# Mutating a nanobody against a clostridial DeoR-type helix-turn-helix protein

The site on this HTH deoR-type domain-containing protein from Clostridia posed a mixed chemical problem. A binder had to accommodate exposed backbone, aromatic rings and charges of both signs, spread over a helix end, strands and loops. Nothing was measured in the laboratory: structures and outcomes alike came from computational prediction.

Target sequence: MNDRQQQLISLLCQRRSDSIQNLAMELGVCERTIRRDIEELTLTYPIETVRGRYGGGVRMADWYFQDRPKLTPKQTALLKRLAIGLHGEDLDEMNRILTHFAS

Starting nanobody (VHH): QVQLQESGGGLVQAGGSLRLSCAASGRGFTVLSMGWFRQAPGTEREFVAAIIKATGNTYYADSVKGRFTISIDKAKNTVYLQMNSLKPEDTAVYYCAARARDSSGRTEEYWGQGTQVTVSS

In silico complex, binder last:
């Protein structure tokens, strides 16, 4: 895996999704090169295509992380305190945040 | 189209074991990875385990590490989940999922209908 492909995986793990156009611009290559890279990387990383206008995009599967950033214990405690006042969709989303990132 | 057929669910006592199977079939697709998710009533569907077909690399949710083992028969596109040391908290509908690339080069996720696993104390 070359340096550009390593950067691609890192960007997708961090951003979760991006357009082919943005990836090409950021990495300084044409869109065809990014599409070729993605085609190779989908064999070994759980990348999915995302339909969209004007070229579409790609995303990393929600369960895949190369580096798993964690909240500090202090940050985790703060979010748990704030969650007490949340309901419905907001509470669901906060619980997802805590499940993935709390330490 | 990719079709996923799950089997092996059922009722088991805590501490027991079950083995789930899921076969992916279809024409014009290349299966890239397979995995398992689960959903208990009143909760969101959660990731359980996945395996990348080309590398054999496996990934597990923290809640099942050391107890569950995912494996694949590449020739049959069939994934297995060996579930040992089952706990009542493992009770859920278990869904098979596959990432597959179609003839147009798009990679999409396909889902089975689910199989019930119930762990009694």
């Amino acid at each position: 895996m070359n340096d550009r492909q390593q950067q691609l995986i890192s960007l997708l793990c961090q951003r979760r999704s991006d357009s082919i156009q943005n990836l090409a611009m950021e990495l300084g290559v044409c869109e065809r090169t990014i599409r070729r890279d993605i085609e190779e990387l989908t064999l070994t990383y759980p990348i999915e295509t995302v339909r969209g206008r004007y070229g579409g995009g790609v995303r990393m599967a929600d369960w895949y992380f190369q580096d798993r950033p964690k909240l500090t214990p202090k940050q985790t405690a703060l979010l748990k305190r704030l969650a007490i006042g949340l309901h419905g969709e907001d509470l669901d989303e906060m619980n997802r945040i805590l499940t993935h990132f709390a330490s | 189209q990719v079709q996923l057929q799950e089997s092996g669910g059922g009722l088991v006592q805590a501490g027991g074991s079950l083995r789930l199977s899921c076969a992916a079939s279809g024409r014009g697709f290349t299966v890239l990875s397979m995995g398992w998710f689960r959903q208990a009533p009143g909760t969101e569907r959660e990731f359980v385990a996945a395996i990348i077909k080309a590398t054999g690399n496996t990934y597990y949710a923290d809640s099942v590490k050391g107890r569950f083992t995912i494996s694949i028969d590449k020739a049959k596109n069939t994934v297995y989940l060996q579930m040992n040391s089952l706990k009542p908290e493992d009770t859920a509908v278990y869904y098979c999922a596959a990432r597959a690339r179609d003839s147009s080069g798009r990679t999409e996720e396909y889902w089975g209908q689910g199989t019930q696993v119930t762990v009694s104390s």

Numbering is sequential along each chain, with no antibody scheme. All mutations were in the nanobody, and each step was built on and compared with the current lead, initially the starting design.

## Step 1: A54->L and E109->P

A54 in CDR2 only grazed target L43, while E109 in CDR3 sat near the like-charged target E48. The double mutant ranked better and became the current lead. L54 packed against target L43, and P109 against target E48. Added nonpolar contact, relief of repulsion, or both may have helped.

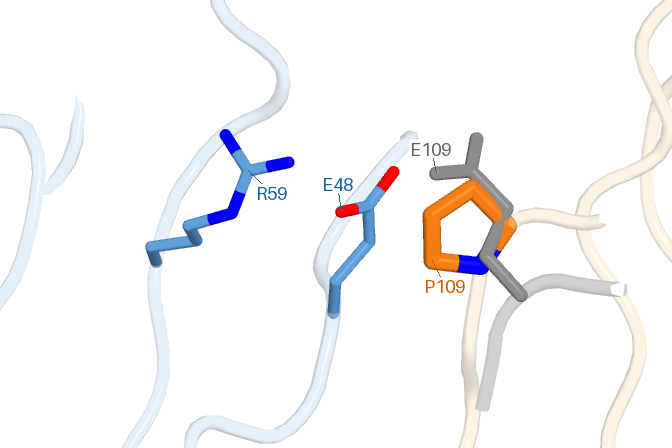
E109->P beside target E48 and R59, with the old side chain gray, the new one orange and target residues blue. Dashes in these pictures mark polar contacts in a single prediction; a bond that most other predictions lack is treated as absent in the text.

## Step 2: L32->G and R99->Y

L32 in CDR1 rested on target T42. R99 in CDR3 hydrogen-bonded to the backbone of target T42, Y45 and I47 and packed on P46 and E48. Predicted binding was far weaker, and the pair was discarded. G32 kept only glancing contact. Y99 hydrogen-bonded to target E48 and W63 instead of the backbone, and binder E108 lost a salt bridge to target R51. Tyrosine probably could not replace arginine's several hydrogen-bond donors, although G32 may have contributed.

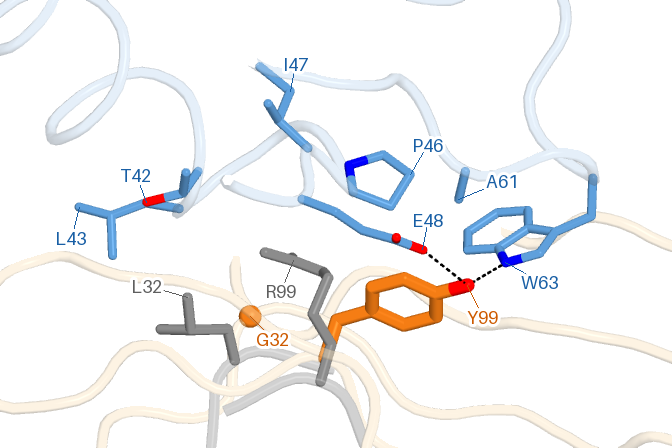
R99->Y and L32->G with target T42, L43, P46, I47, E48, A61 and W63.

## Step 3: T107->L

T107 in CDR3 packed on target E48 and formed hydrogen bonds with target T49, including one between backbones. The variant ranked worse and was dropped. L107 touched target T42 and T49, but the backbone pairing disappeared, as did binder R101's bond to the target E39 backbone. Leucine's longer side chain may have displaced the loop.

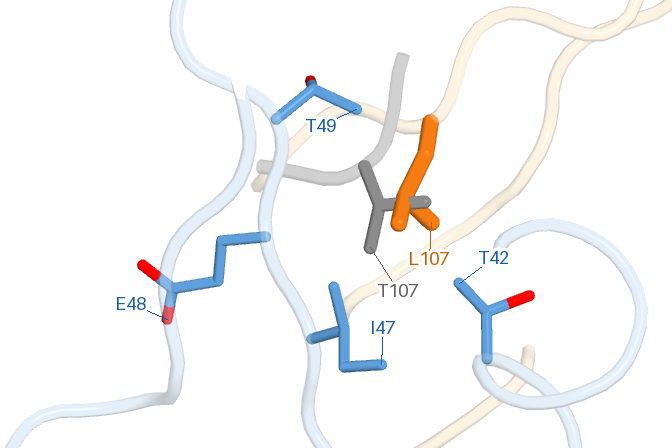
T107->L with target T42, I47, E48 and T49.

## Step 4: Y59->I

Y59 in CDR2 lay against target W63 and Y64. Isoleucine was predicted to impair binding, so tyrosine stayed. I59 touched the same residues, leaving the loss unexplained by contacts alone. A flat ring may suit these aromatic neighbors better.

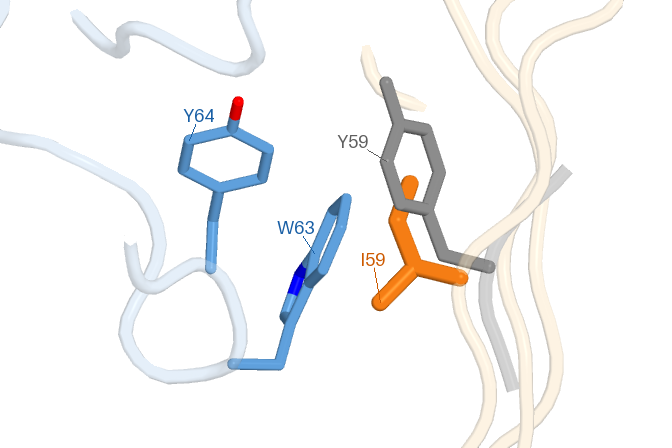
Y59->I beside target W63 and Y64.

## Step 5: R99->D

R99 held the backbone of target T42, Y45 and I47. With aspartate, the design ranked far worse and was rejected. No reliable bound arrangement emerged. A short, negative side chain cannot donate hydrogen bonds to backbone carbonyls and might also have repelled target E48.

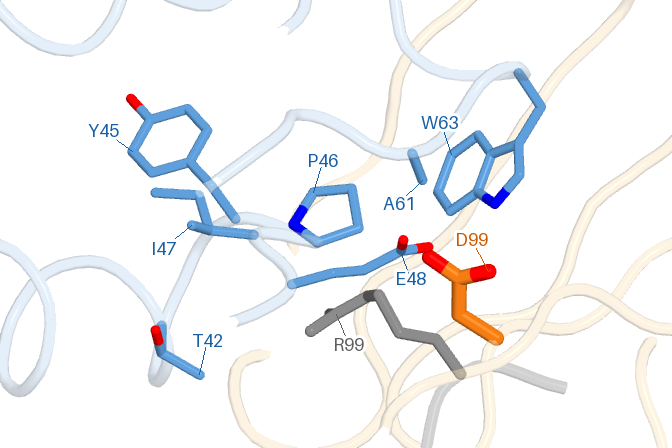
R99->D with target T42, Y45, P46, I47 and E48.

## Step 6: I52->Q and G105->H

I52 in CDR2 packed on target T44, and G105 in CDR3 brushed target T49. Predicted binding became much weaker, so neither mutation was kept. Q52 still touched target T44, and H105 hydrogen-bonded to target E39, but binder R99 lost its bonds to the backbone of target T42 and Y45. Either mutation could have disturbed that network.

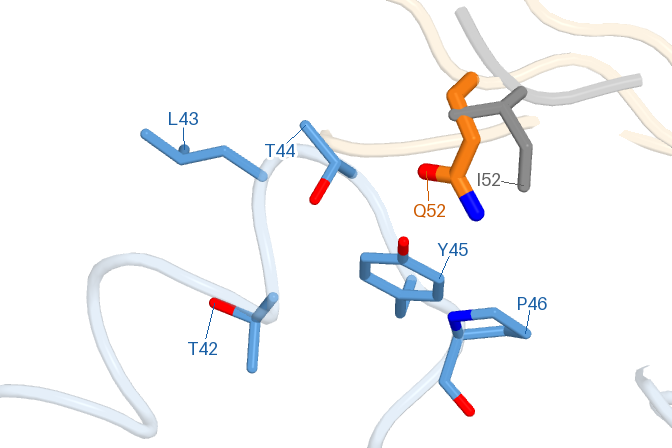
I52->Q with target T42, L43, T44, Y45 and P46.

## Step 7: T107->V

T107 lay along the target strand at E48 and T49. Valine was predicted to improve binding and joined the current lead. V107 preserved threonine's contacts, including the backbone pairing, and added packing on target T42. Unlike leucine, valine shares threonine's compact, beta-branched shape, so it probably added nonpolar contact without moving the loop.

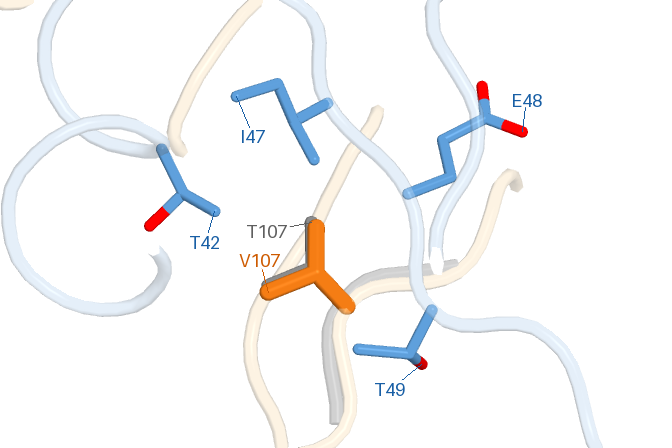
T107->V with target T42, I47, E48 and T49.

## Step 8: R99->M and R106->K

R99 bonded to the target backbone, while R106 in CDR3 packed against target R51 despite their shared charge. This pair ranked far worse and was set aside. The complex could not be modelled with confidence. Methionine lacks side-chain donors and lysine remains positive, so the variant plausibly lost hydrogen bonds without relieving repulsion.

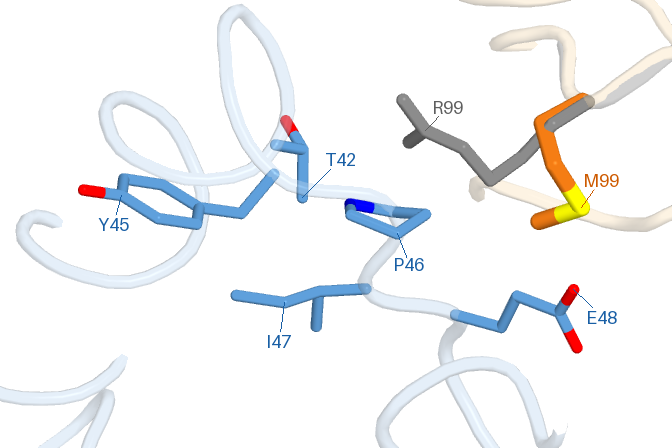
R99->M laid onto the earlier design's pose, with target T42, Y45, P46, I47 and E48.

## Step 9: L32->Q and I52->L

L32 contacted target T42, and I52 contacted target T44. Together the mutations were predicted to impair binding severely, and the current lead stood. Q32 stayed on target T42, while L52 shifted to target P46. Binder R99 gained a salt bridge with target E48 but lost its backbone bonds to T42 and Y45 and its packing on P46. As in step 6, changes nearby may have unseated this arginine.

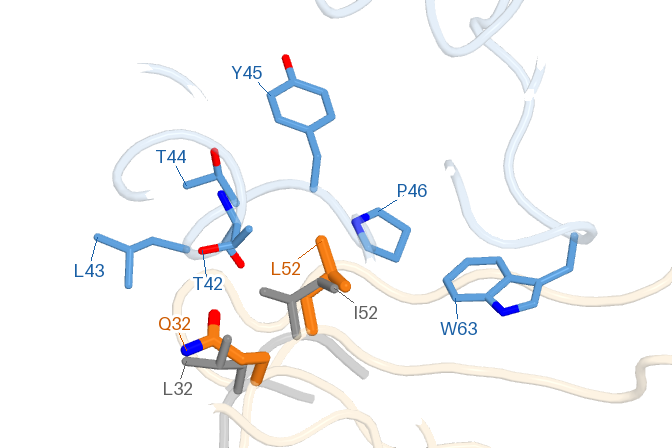
I52->L and L32->Q with target T42, L43, T44, Y45, P46 and W63.

## Step 10: A50->G and R106->L

A50 in CDR2 touched target W63, and R106 lay against target R51. Predicted binding was weaker, and both mutations were dropped. G50 made no consistent contact, while L106 moved to target T49 and V50. Lost packing on target W63 or R51 may have outweighed the removal of a repulsive charge.

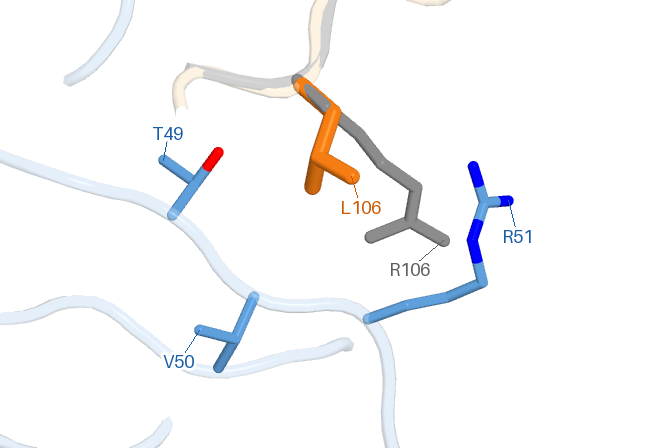
R106->L with target T49, V50 and R51.

## Step 11: R106->Y and P109->R

R106 faced the like-charged target R51, and P109 packed on target E48. The combination ranked better and became the current lead. Y106 packed on target R51, which gained a salt bridge with binder D102. R109 formed a salt bridge with target E48, although it also approached the positive target R59. Better charge matching was the likely reason, but neither mutation was tested alone.

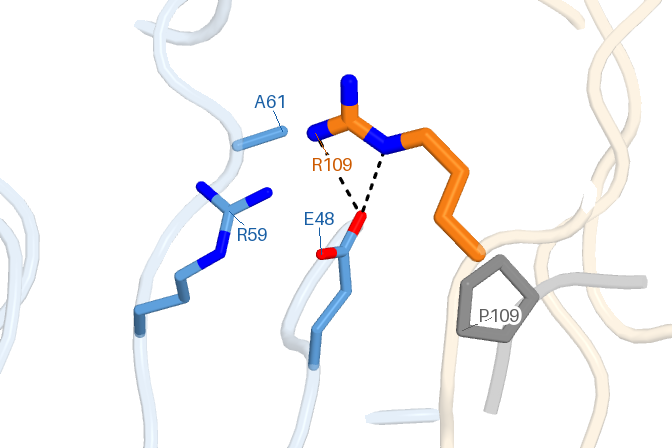
P109->R with target E48, R59 and A61.

## Step 12: Y59->I and Y106->R

Y59 touched target W63 and Y64, and Y106 touched target R51. Predicted binding was far weaker, so both tyrosines remained. I59 reached only target W63. R106 again put a positive charge beside target R51, and binder D102 lost its salt bridge. Isoleucine alone had ranked worse in step 4, and renewed repulsion probably added to the cost.

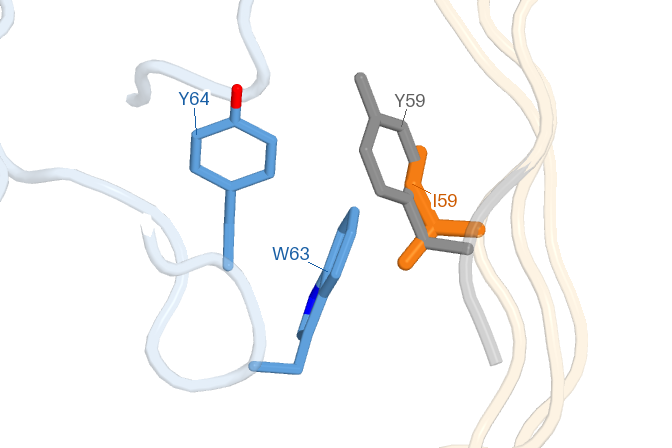
Y59->I beside target W63 and Y64.

## Step 13: Y106->H

Y106 rested against target R51. Histidine left predicted binding essentially unchanged, and tyrosine was retained. H106 kept the packing and added a hydrogen bond to target R51, while binder V107 gained contact with target T49. Either largely uncharged ring appeared to suit this arginine.

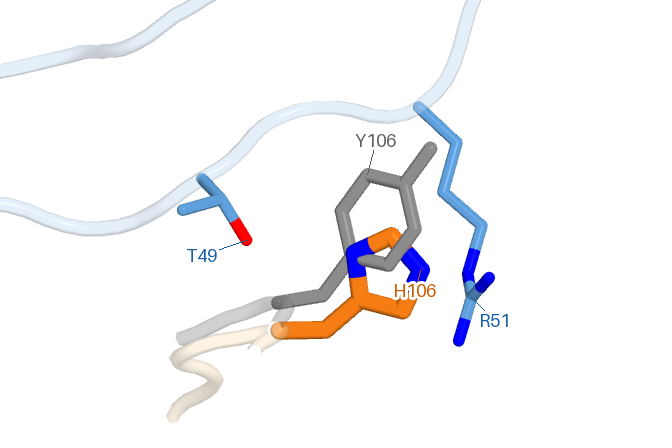
Y106->H with target T49 and R51.

## Step 14: R99->W and Y106->N

R99 engaged the target backbone, and Y106 lay on target R51. The variant ranked far worse and was not kept. W99 hydrogen-bonded to target E48 and packed on W63, abandoning the backbone bonds. N106 still touched target R51, but binder D102 lost its salt bridge, and framework F37 lost contact with target W63. The missing backbone bonds probably mattered, though N106 may have shared the cost.

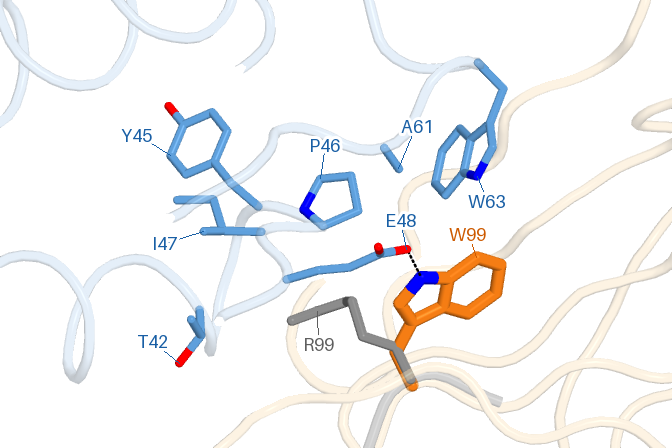
R99->W with target T42, Y45, P46, I47, E48, A61 and W63.

## Step 15: Y59->Q

Y59 packed against target W63 and Y64. Glutamine was predicted to impair binding greatly and was rejected. Q59 touched both residues, so the contacts again offered no explanation. Together with isoleucine, it suggested a preference for an aromatic ring here.

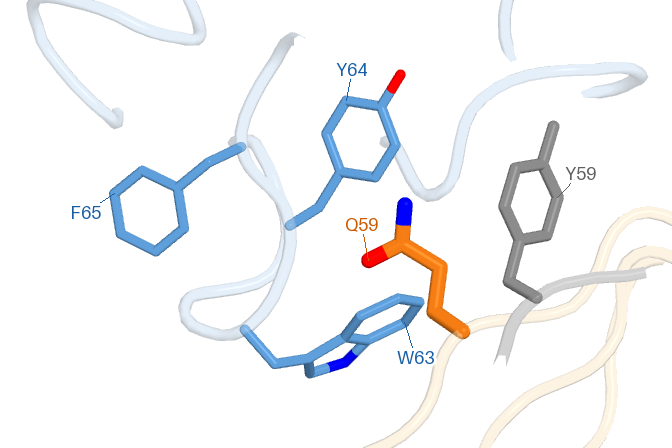
Y59->Q with target W63, Y64 and F65.

## Step 16: I52->F and R99->Q

I52 now packed on target T44 and P46, while R99 held the neighboring target backbone. The pair ranked worse, leaving the current lead in place. F52 spread across target L43 through P46, and binder T55 lost contact with target T44. Q99 hydrogen-bonded to target E48 rather than the backbone. Broader packing apparently did not compensate for arginine's lost bonds.

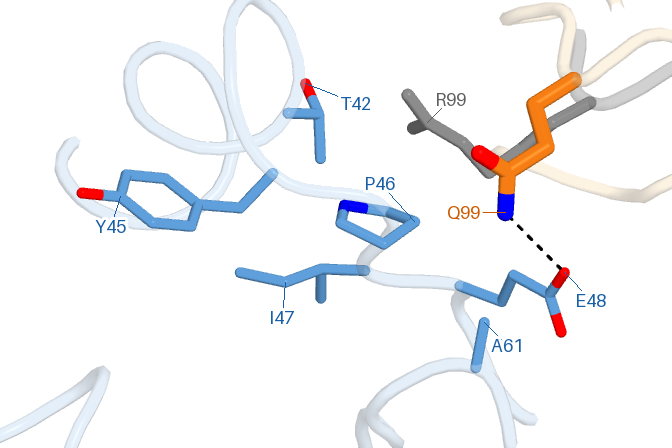
R99->Q with target T42, Y45, P46, I47, E48 and A61.

## Step 17: I52->R and L54->I

I52 contacted target T44 and P46, and L54 contacted target L43. Predicted binding was much weaker, and the pair was discarded. The nanobody adopted a different pose, with R52 on target L43 and I54 making no lasting contact. A long, charged side chain may have fitted poorly at 52, but the rearrangement obscured individual effects.

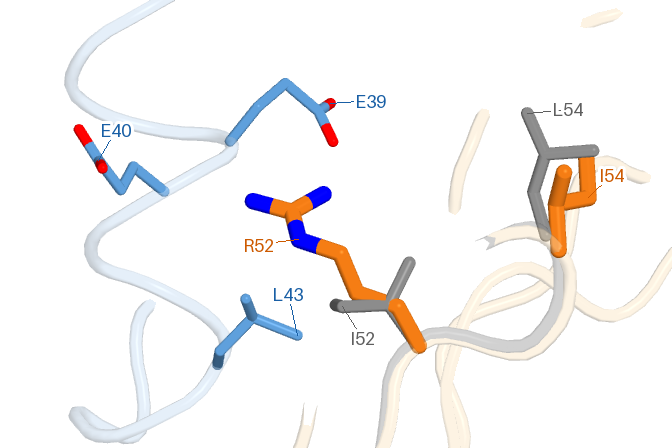
I52->R and L54->I, with the old binder laid onto the new pose, near target E39, E40 and L43.

## What the predictions favor at this site

The best design came from step 11 and carried A54->L, R106->Y, T107->V and E109->R. It ranked far better than the start, with a confidently predicted interface.

Final nanobody: QVQLQESGGGLVQAGGSLRLSCAASGRGFTVLSMGWFRQAPGTEREFVAAIIKLTGNTYYADSVKGRFTISIDKAKNTVYLQMNSLKPEDTAVYYCAARARDSSGYVERYWGQGTQVTVSS

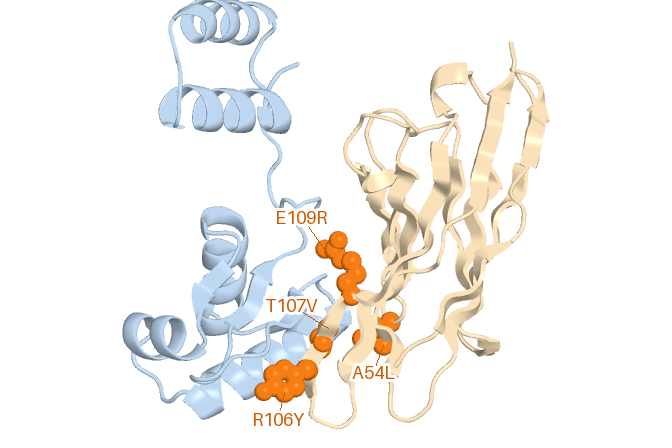
The final complex, with the target pale blue, the binder pale orange and side chains that differ from the start as orange spheres.

The predictions favored arginine at binder position 99, bonded to the backbone of target T42, Y45 and I47. Every variant replacing it ranked worse, although only aspartate was tested alone. They also favored tyrosine at 59 against target W63 and Y64, and compact valine at 107, preserving backbone pairing with target T49.

Charge matching appeared useful: an uncharged ring at 106 beside target R51, with binder D102 and E108 forming salt bridges, and arginine at 109 facing target E48. Nonpolar L32, A50, I52 and L54 supplied packing in the best design, though each was changed only in combination. Binder F37, F47, T55 and R101 also made contacts but were never varied.

The predictions argued against like charges facing target E48 or R51, leucine at 107, isoleucine or glutamine at 59, and above all any change that gave up R99's backbone hydrogen bonds, even in exchange for new contacts.